# Tuning a minibinder against a secreted Longispora protein

The target, a secreted protein or lipoprotein from Longispora (possibly one domain of it): MSNLVERGLVLVALTLLPAVTACQEHTEAKKPTVTRPPVSTPAASSPSADPLTMAGRQAEDAYRGMWTSYLAASRIPDPNFPDLRRHASGAALTILVKGVQQTKEKGLLERGDFVLQPSVAALQPPSAPTKATVNDCVDTSATSMYKADGSPYQDTPGGKRLLIATLEIVDGTWKVVDFGLRAVGTCA

The starting design, a 68-residue minibinder: MSLEEYLAAAGYTLEEYAEMYAEGRARLAFNEETDTYELILRGEDGSETTVTLTPDEAMEVKVYIFRR

A model of the two together, with the target as the first chain:
Amino acid sequence: MSNLVERGLVLVALTLLPAVTACQEHTEAKKPTVTRPPVSTPAASSPSADPLTMAGRQAEDAYRGMWTSYLAASRIPDPNFPDLRRHASGAALTILVKGVQQTKEKGLLERGDFVLQPSVAALQPPSAPTKATVNDCVDTSATSMYKADGSPYQDTPGGKRLLIATLEIVDGTWKVVDFGLRAVGTCA
Amino acid sequence: MSLEEYLAAAGYTLEEYAEMYAEGRARLAFNEETDTYELILRGEDGSETTVTLTPDEAMEVKVYIFRR
Repeated sequence: MSNLVERGLVLVALTLLPAVTACQEHTEAKKPTVTRPPVSTPAASSPSADPLTMAGRQAEDAYRGMWTSYLAASRIPDPNFPDLRRHASGAALTILVKGVQQTKEKGLLERGDFVLQPSVAALQPPSAPTKATVNDCVDTSATSMYKADGSPYQDTPGGKRLLIATLEIVDGTWKVVDFGLRAVGTCA
Repeated sequence: MSLEEYLAAAGYTLEEYAEMYAEGRARLAFNEETDTYELILRGEDGSETTVTLTPDEAMEVKVYIFRR
């Protein structure tokens, strides 16, 4: 077995990471654009409704909802579980559907919950976000696979895995469109 | 083509890939210049191999990683 296949004809044009620090902190013709709907409750009040804060919360909620829907599907298991499409689309949805499909084909189901610690790493564009990046350390150690017929099955232990998710607004709703997951042990 | 067959054509076994992945020496990237997915593998000697993947092959990698 040889690694002498002509190495990567793929161009090595690794994209340089532009520092995407926006410059909006100094424009201010429109302070009142952050006119929050007065949740009518004043000072002790509801969180500001500025677009970045709102978008970040919505992206995080969609991300968490995706895992809730995946686990619900995986414990049946049903790769056609309708809620899989509620919070995921694109590559993310395909990964989840194929994962549940493999669980079902092996005669297994999954039980338990993940422990999540997501953070929103990016929102774009900052004036009216339609895309988000969420980082997480997903702890899968509290889930296990089981034989659906109840016969014995020895599952491999889970653990903490670094995750980067990409979210977009799809038909007016935030959804996870892709995610990259690292191996167990990559969070710490 | 299965992930295992694709890796073999690039000179790697599935076991070698799993080890590289666990050690942070394998990654899947999207190359915007060529509009292609690339599996980037770094050997223990620091050499890098880049394997261009179709979208379907990239999905097989993503599902494999998800199931690990």

The target's site had a helical side, including W67, Y70 and the stretch from A91 to T103. Beside it lay strands carrying R161 and D178 to L181, followed by a loop with R182 and A183. The binder approached with its second and third helices.

All structures and binding outcomes here were computed, not measured. Each variant was compared with the reference, meaning the best design up to that point.

## A10->L, T50->S and F66->W

The binder's A10 and T50 had no lasting contact with the target, whereas F66 nestled among target W67, Y70, I95, L96, G99 and F179. What these changes did, basically, was cut predicted binding sharply. The variant could not be placed reliably. Tryptophan may have been too bulky for the pocket, though it was not tested alone.

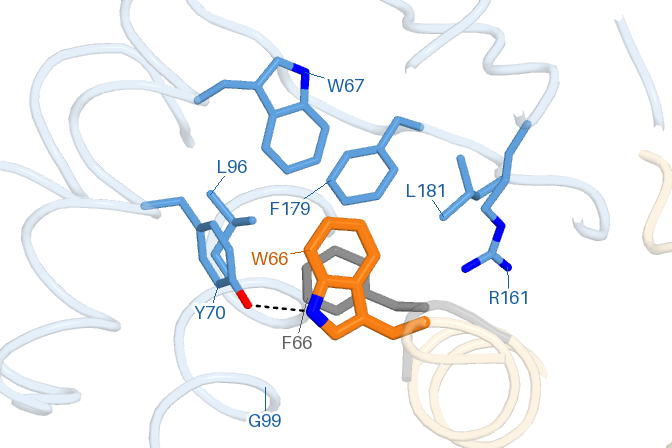
F66->W near target W67, Y70 and L96, with the old side chain gray, the new one orange and target residues blue. Here and below, any dashes link polar atoms that lie close in one sampled model; a bond that most other predictions lack is treated as absent in the text.

## Y21->S

Y21, on the binder's second helix, lay against target R182 and A183 and hydrogen-bonded to R161 and the backbone of L181 to A183. Per the model, Y21->S probably lowered affinity. Serine lost these contacts and the binder shifted, suggesting that so short a side chain could not reach the loop.

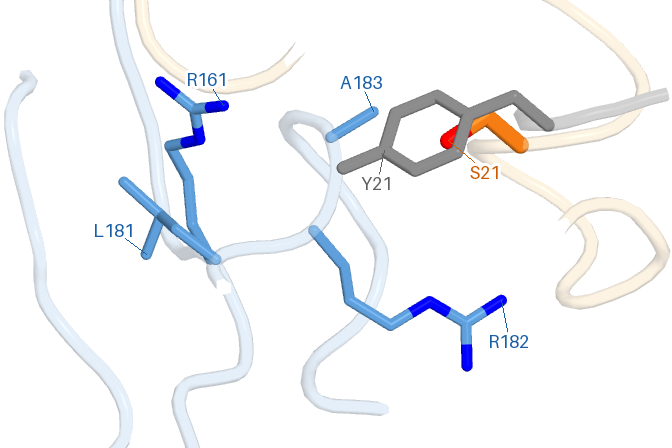
Y21->S beside target R161, L181, R182 and A183.

## I65->E

I65, on the binder's third helix, touched target L181 and made a backbone hydrogen bond to R161. I65->E made predicted binding much stronger, and this variant became the reference. The binder shifted, keeping the backbone bond but losing the L181 contact, so the contacts did not explain the gain. A polar residue may suit the surroundings of the positively charged R161, although no salt bridge appeared.

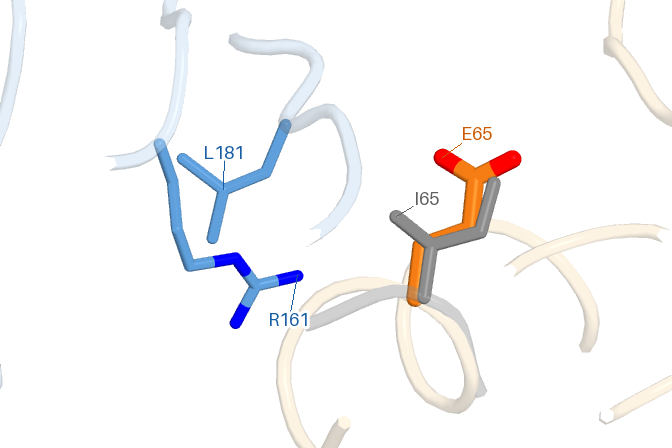
I65->E beside target R161 and L181.

## A29->Y, F66->L and R68->Q

The binder's A29 was off the interface, F66 filled the hydrophobic pocket, and R68 only grazed target R161. This variant was a keeper, predicted to bind better, and all three changes were carried forward.

L66 retained target W67, Y70, I95 and L96 but gave up G99 and F179. Y29 stayed clear of the target and Q68 still just brushed it. In the shifted pose, binder K62 gained a hydrogen bond to the target's F179 backbone, and binder Y37 one to D178. Leucine may have let the helix settle better, but this variant alone could not assign the credit.

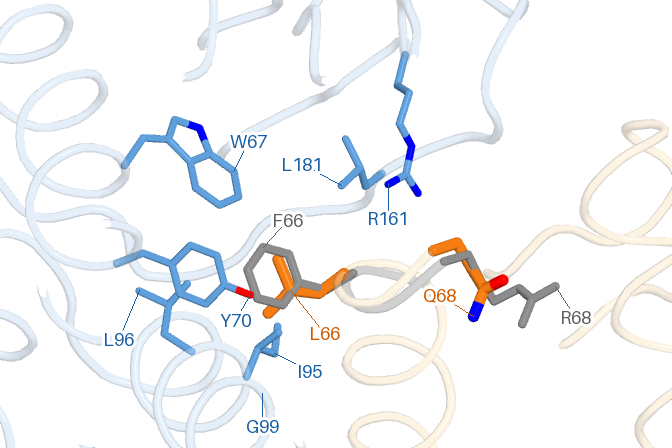
F66->L and R68->Q near target W67, Y70, L96 and R161, with the old binder laid onto the new pose.

## Y29->G, V63->D and L66->F

On the binder, Y29 made no steady contact, V63 leaned on target I95 and K98, and L66 occupied the pocket. Predicted affinity fell relative to the reference. D63 traded its nonpolar contacts for a hydrogen bond to target Q102, and F66 reached more pocket residues, while binder R67 lost its hold on G99 and T103. The shift in pose may have cost more than the added contacts returned.

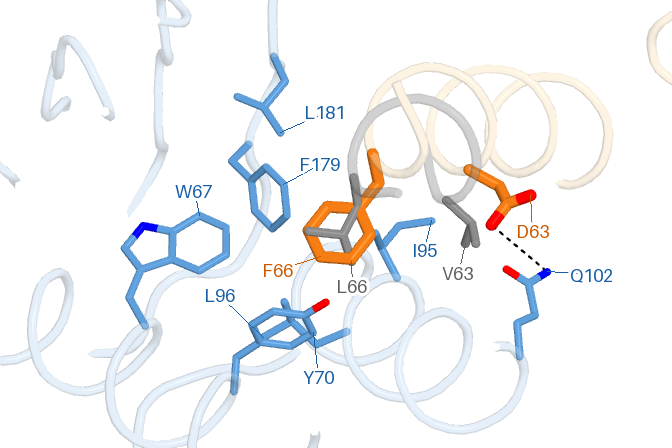
L66->F and V63->D near target W67, Y70, I95 and Q102.

## L66->E

The binder's L66 sat against target W67, Y70, I95 and L96. In the modelled complex, L66->E was a strongly affinity-reducing change, and no trustworthy placement emerged. Burying a carboxylate among aromatic and aliphatic groups strips away its water with little in return, which was the likely problem.

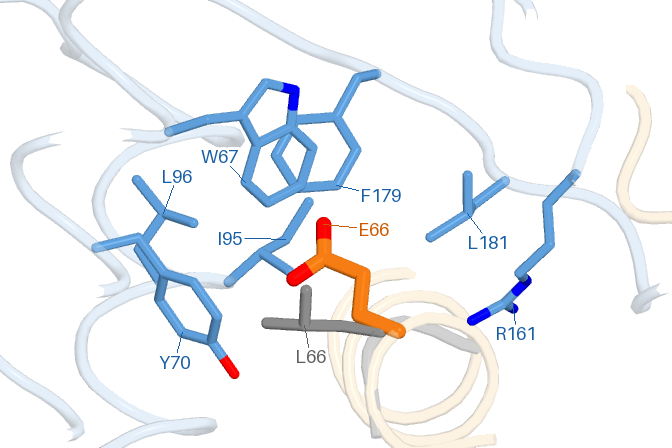
L66->E among target W67, Y70, I95 and L96, with the variant laid onto the earlier pose.

## Y21->W, T50->V and R67->N

Binder Y21 lay on the target's loop, T50 was off the interface, and R67 hydrogen-bonded to target Q102, T103 and the G99 backbone. The net effect was to reduce predicted binding. W21 still touched R182 and A183 but made no hydrogen bonds, and the shorter N67 kept G99 and Q102 while losing T103. The larger ring may have nudged the binder aside, though no single change could be blamed.

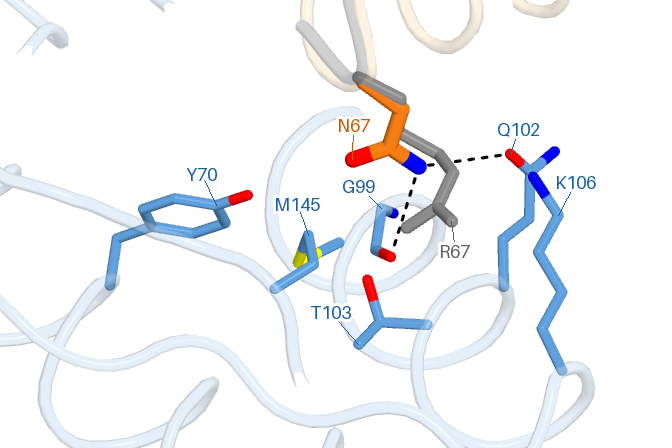
R67->N beside target G99, Q102 and T103.

## L14->F, T52->V and R67->L

Neither L14 nor T52 of the binder held on to the target, while R67 made its hydrogen bonds along the target's helix. According to the model, these changes probably boosted affinity, and all three entered the reference.

L67 rested against target G99 and Q102 without hydrogen bonds, and binder M59 regained a contact with K98. Glycine leaves an open patch on a helix that leucine may cover well. F14 and V52 stayed off the interface, but could have helped through the binder's fold.

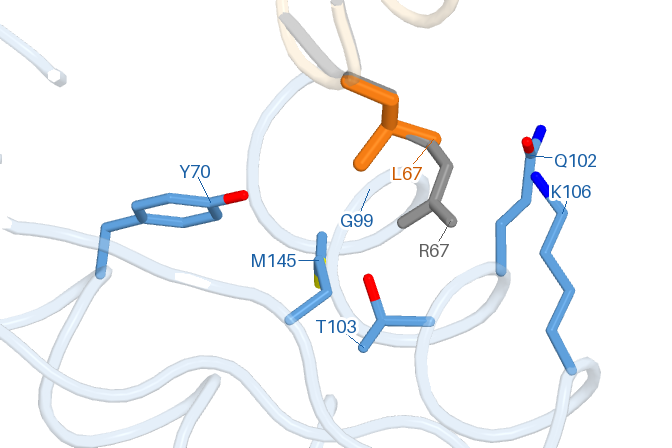
R67->L beside target G99, Q102 and T103.

## E33->L, M59->F and Q68->G

The binder's E33 sat in a loop with no steady contact, M59 stretched across target A91, T94, I95 and K98, and Q68 skimmed R161. Together, the changes made predicted binding much weaker. F59 touched only T94 and I95, while the other two positions gained nothing. A rigid ring may follow this surface poorly, though the accompanying changes could also have mattered.

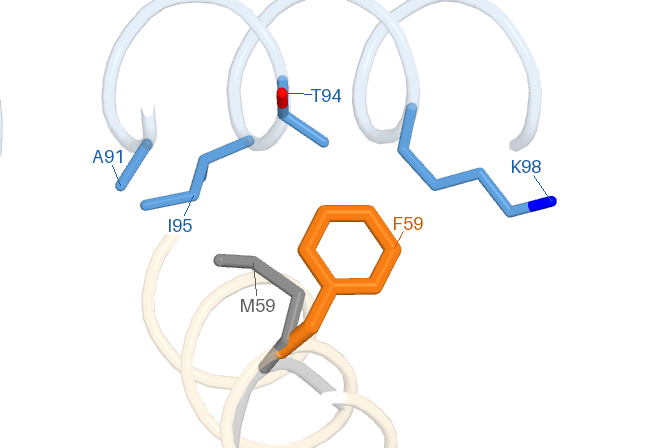
M59->F against target A91, T94, I95 and K98.

## Y21->F

Binder Y21 covered target R182 and A183 and hydrogen-bonded to R161 and the L181 backbone. This variant brought no real gain or loss in predicted binding, so tyrosine stayed. F21 kept the loop contacts without the hydrogen bonds. Taken with the serine result, this suggested that the ring mattered more than the hydroxyl.

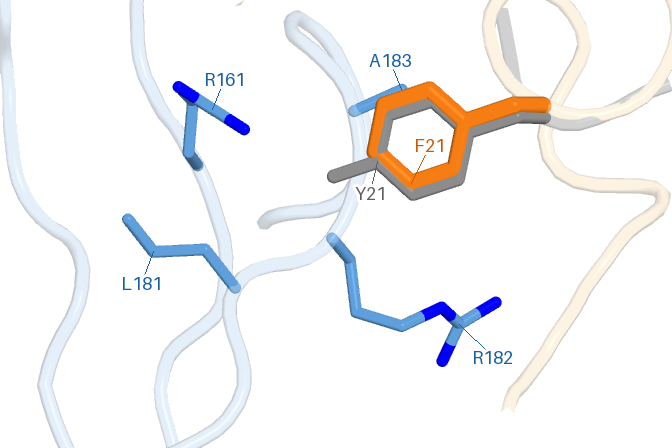
Y21->F beside target R161, L181, R182 and A183.

## M59->D

The binder's M59 lay along target A91, T94, I95 and K98. With aspartate there, computed affinity decreased relative to the reference. D59 formed a salt bridge with K98 but lost the nonpolar contacts, and the binder moved. An exposed ion pair was probably poor compensation for uncovering that surface.

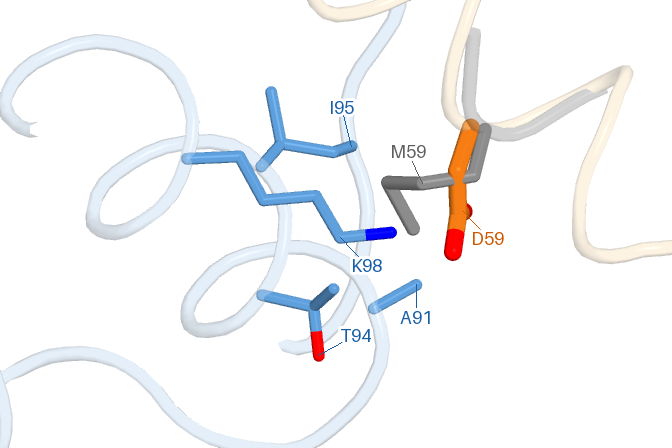
M59->D beside target A91, T94, I95 and K98.

## Y29->E, M59->I and E65->Q

Binder Y29 was off the interface, and M59 spanned target A91 to K98. E65, besides its backbone bond to target R161, by now touched L181 and hydrogen-bonded to its backbone. The combination was roughly affinity-neutral in the model and was not adopted.

I59 kept all of methionine's partners, while Q65 kept only the R161 bond. Unless the effects cancelled, another aliphatic residue could serve at 59, and a neutral polar one at 65.

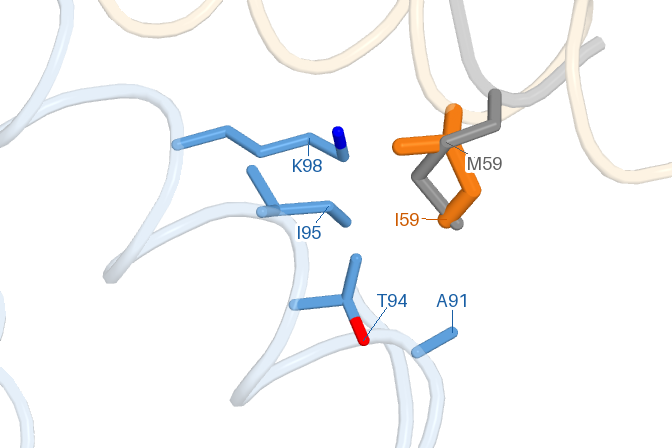
M59->I against target A91, T94, I95 and K98.

## L66->F

The binder's L66 contacted target W67, Y70, I95 and L96. On its own, what L66->F did was reduce predicted binding. The ring also reached G99 and F179, but the pose shifted, binder K62 lost its bond to the F179 backbone, and E65 stopped resting on L181. The extra bulk apparently disturbed its neighbors, so touching more of the pocket did not mean fitting it better.

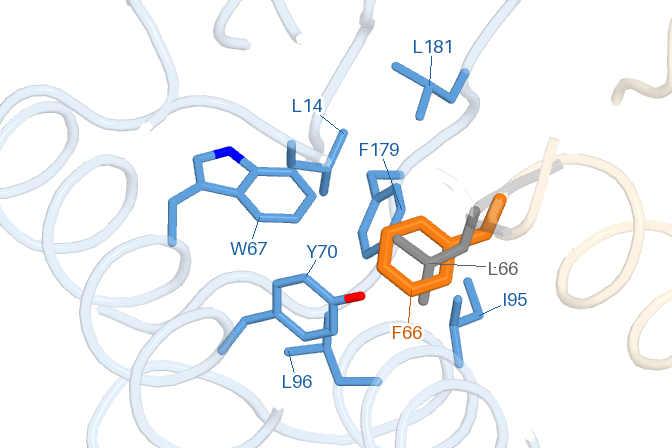
L66->F among target W67, Y70, I95, L96 and F179.

## Y29->R, E65->I and L66->F

Binder Y29 had no regular partner on the target, E65 engaged R161 and L181, and L66 sat in the pocket. By the model's estimate, these changes probably lowered affinity a great deal. I65 lost L181, F66 again reached G99 and F179, and binder Y21 lost R161, L181 and R182. The drop exceeded that for L66->F alone, consistent with the earlier preference for glutamate over isoleucine.

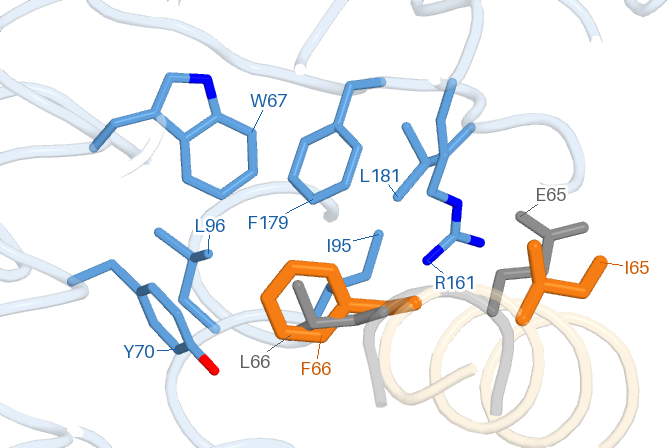
L66->F and E65->I near target W67, Y70, R161 and L181.

## N31->D

N31, on the binder's first strand, made no persistent target contact. N31->D made predicted binding essentially no different and was not kept. D31 also lacked a partner, so the added charge presumably had little to act on.

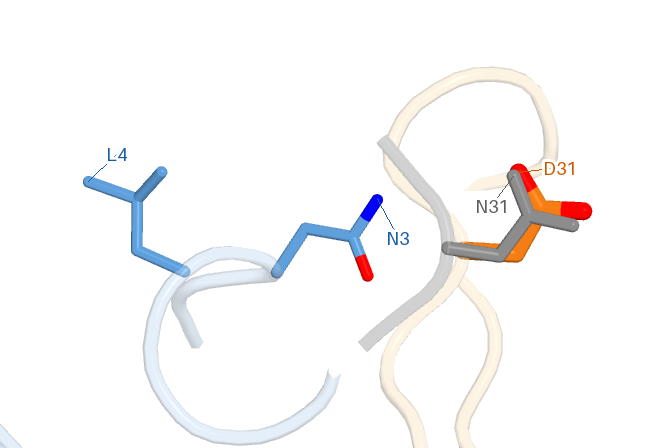
N31->D with target N3 and L4.

## E65->M

The binder's E65 touched target L181 and hydrogen-bonded to both its backbone and R161. This variant was one to drop, predicted to bind far worse. M65 kept only the backbone bond to R161, and binder K62 lost its bond to target F179. Methionine has similar reach to glutamate, so polarity was probably what it lacked.

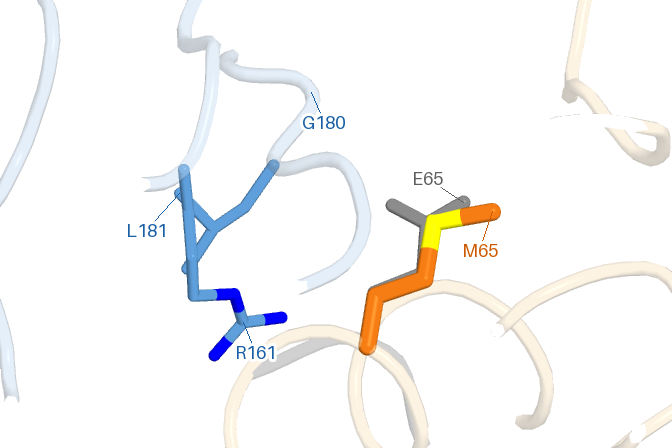
E65->M beside target R161, G180 and L181.

## F30->Q

F30, on the binder's first strand, had no stable contact with the target. With glutamine there, predicted affinity about matched the reference, which stayed in place. Q30 only brushed target S2 and N3, probably too lightly to matter.

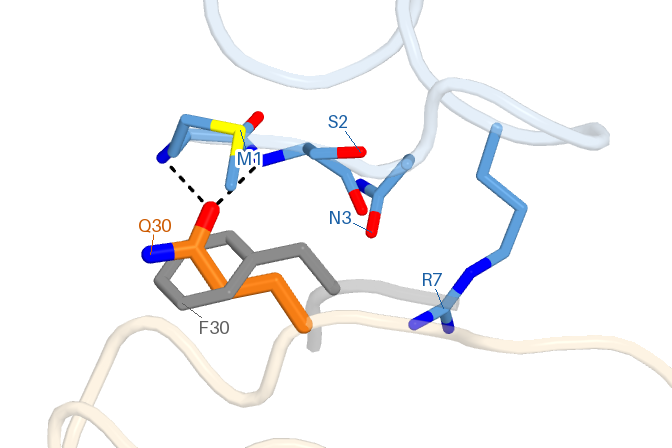
F30->Q near target M1, S2, N3 and R7.

## The resulting design

The best design overall carried L14->F, A29->Y, T52->V, I65->E, F66->L, R67->L and R68->Q. It was predicted to bind far better than the start, with a confidently modelled interface.

Its sequence: MSLEEYLAAAGYTFEEYAEMYAEGRARLYFNEETDTYELILRGEDGSETTVVLTPDEAMEVKVYELLQ

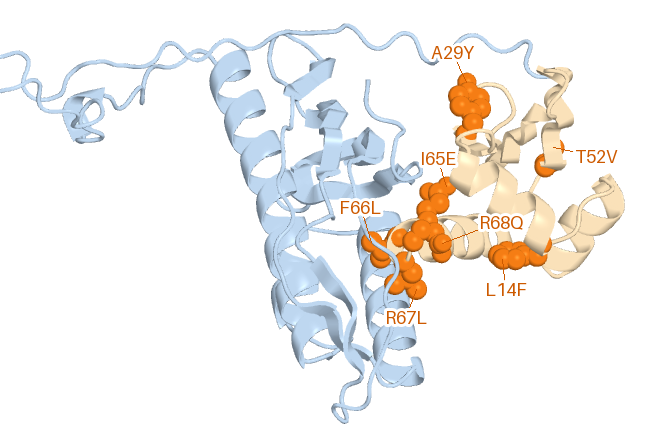
The final complex, with the target pale blue, the binder pale orange and the side chains that differ from the start as orange spheres.

## What this target wants

The predictions favored a third helix anchored by leucine at binder position 66, in the pocket of target W67, Y70, I95 and L96. Next door, position 65 did best with a polar side chain near target R161 and L181, with glutamate the best supported. Binder position 59 favored methionine, or possibly isoleucine, across target A91 to K98, and position 21 favored tyrosine or phenylalanine against R182 and A183.

Binder K62, salt-bridged to target D178, and V63, against K98, rounded out the interface, though neither was tested alone. Leucine at binder position 67 appeared compatible with target G99 and Q102, but its benefit was never isolated.

The predictions argued against acids at binder positions 59 and 66, hydrophobic residues at 65, phenylalanine at 66 and serine at 21. Less certainly, they disfavored tryptophan at 21 or 66 and phenylalanine at 59.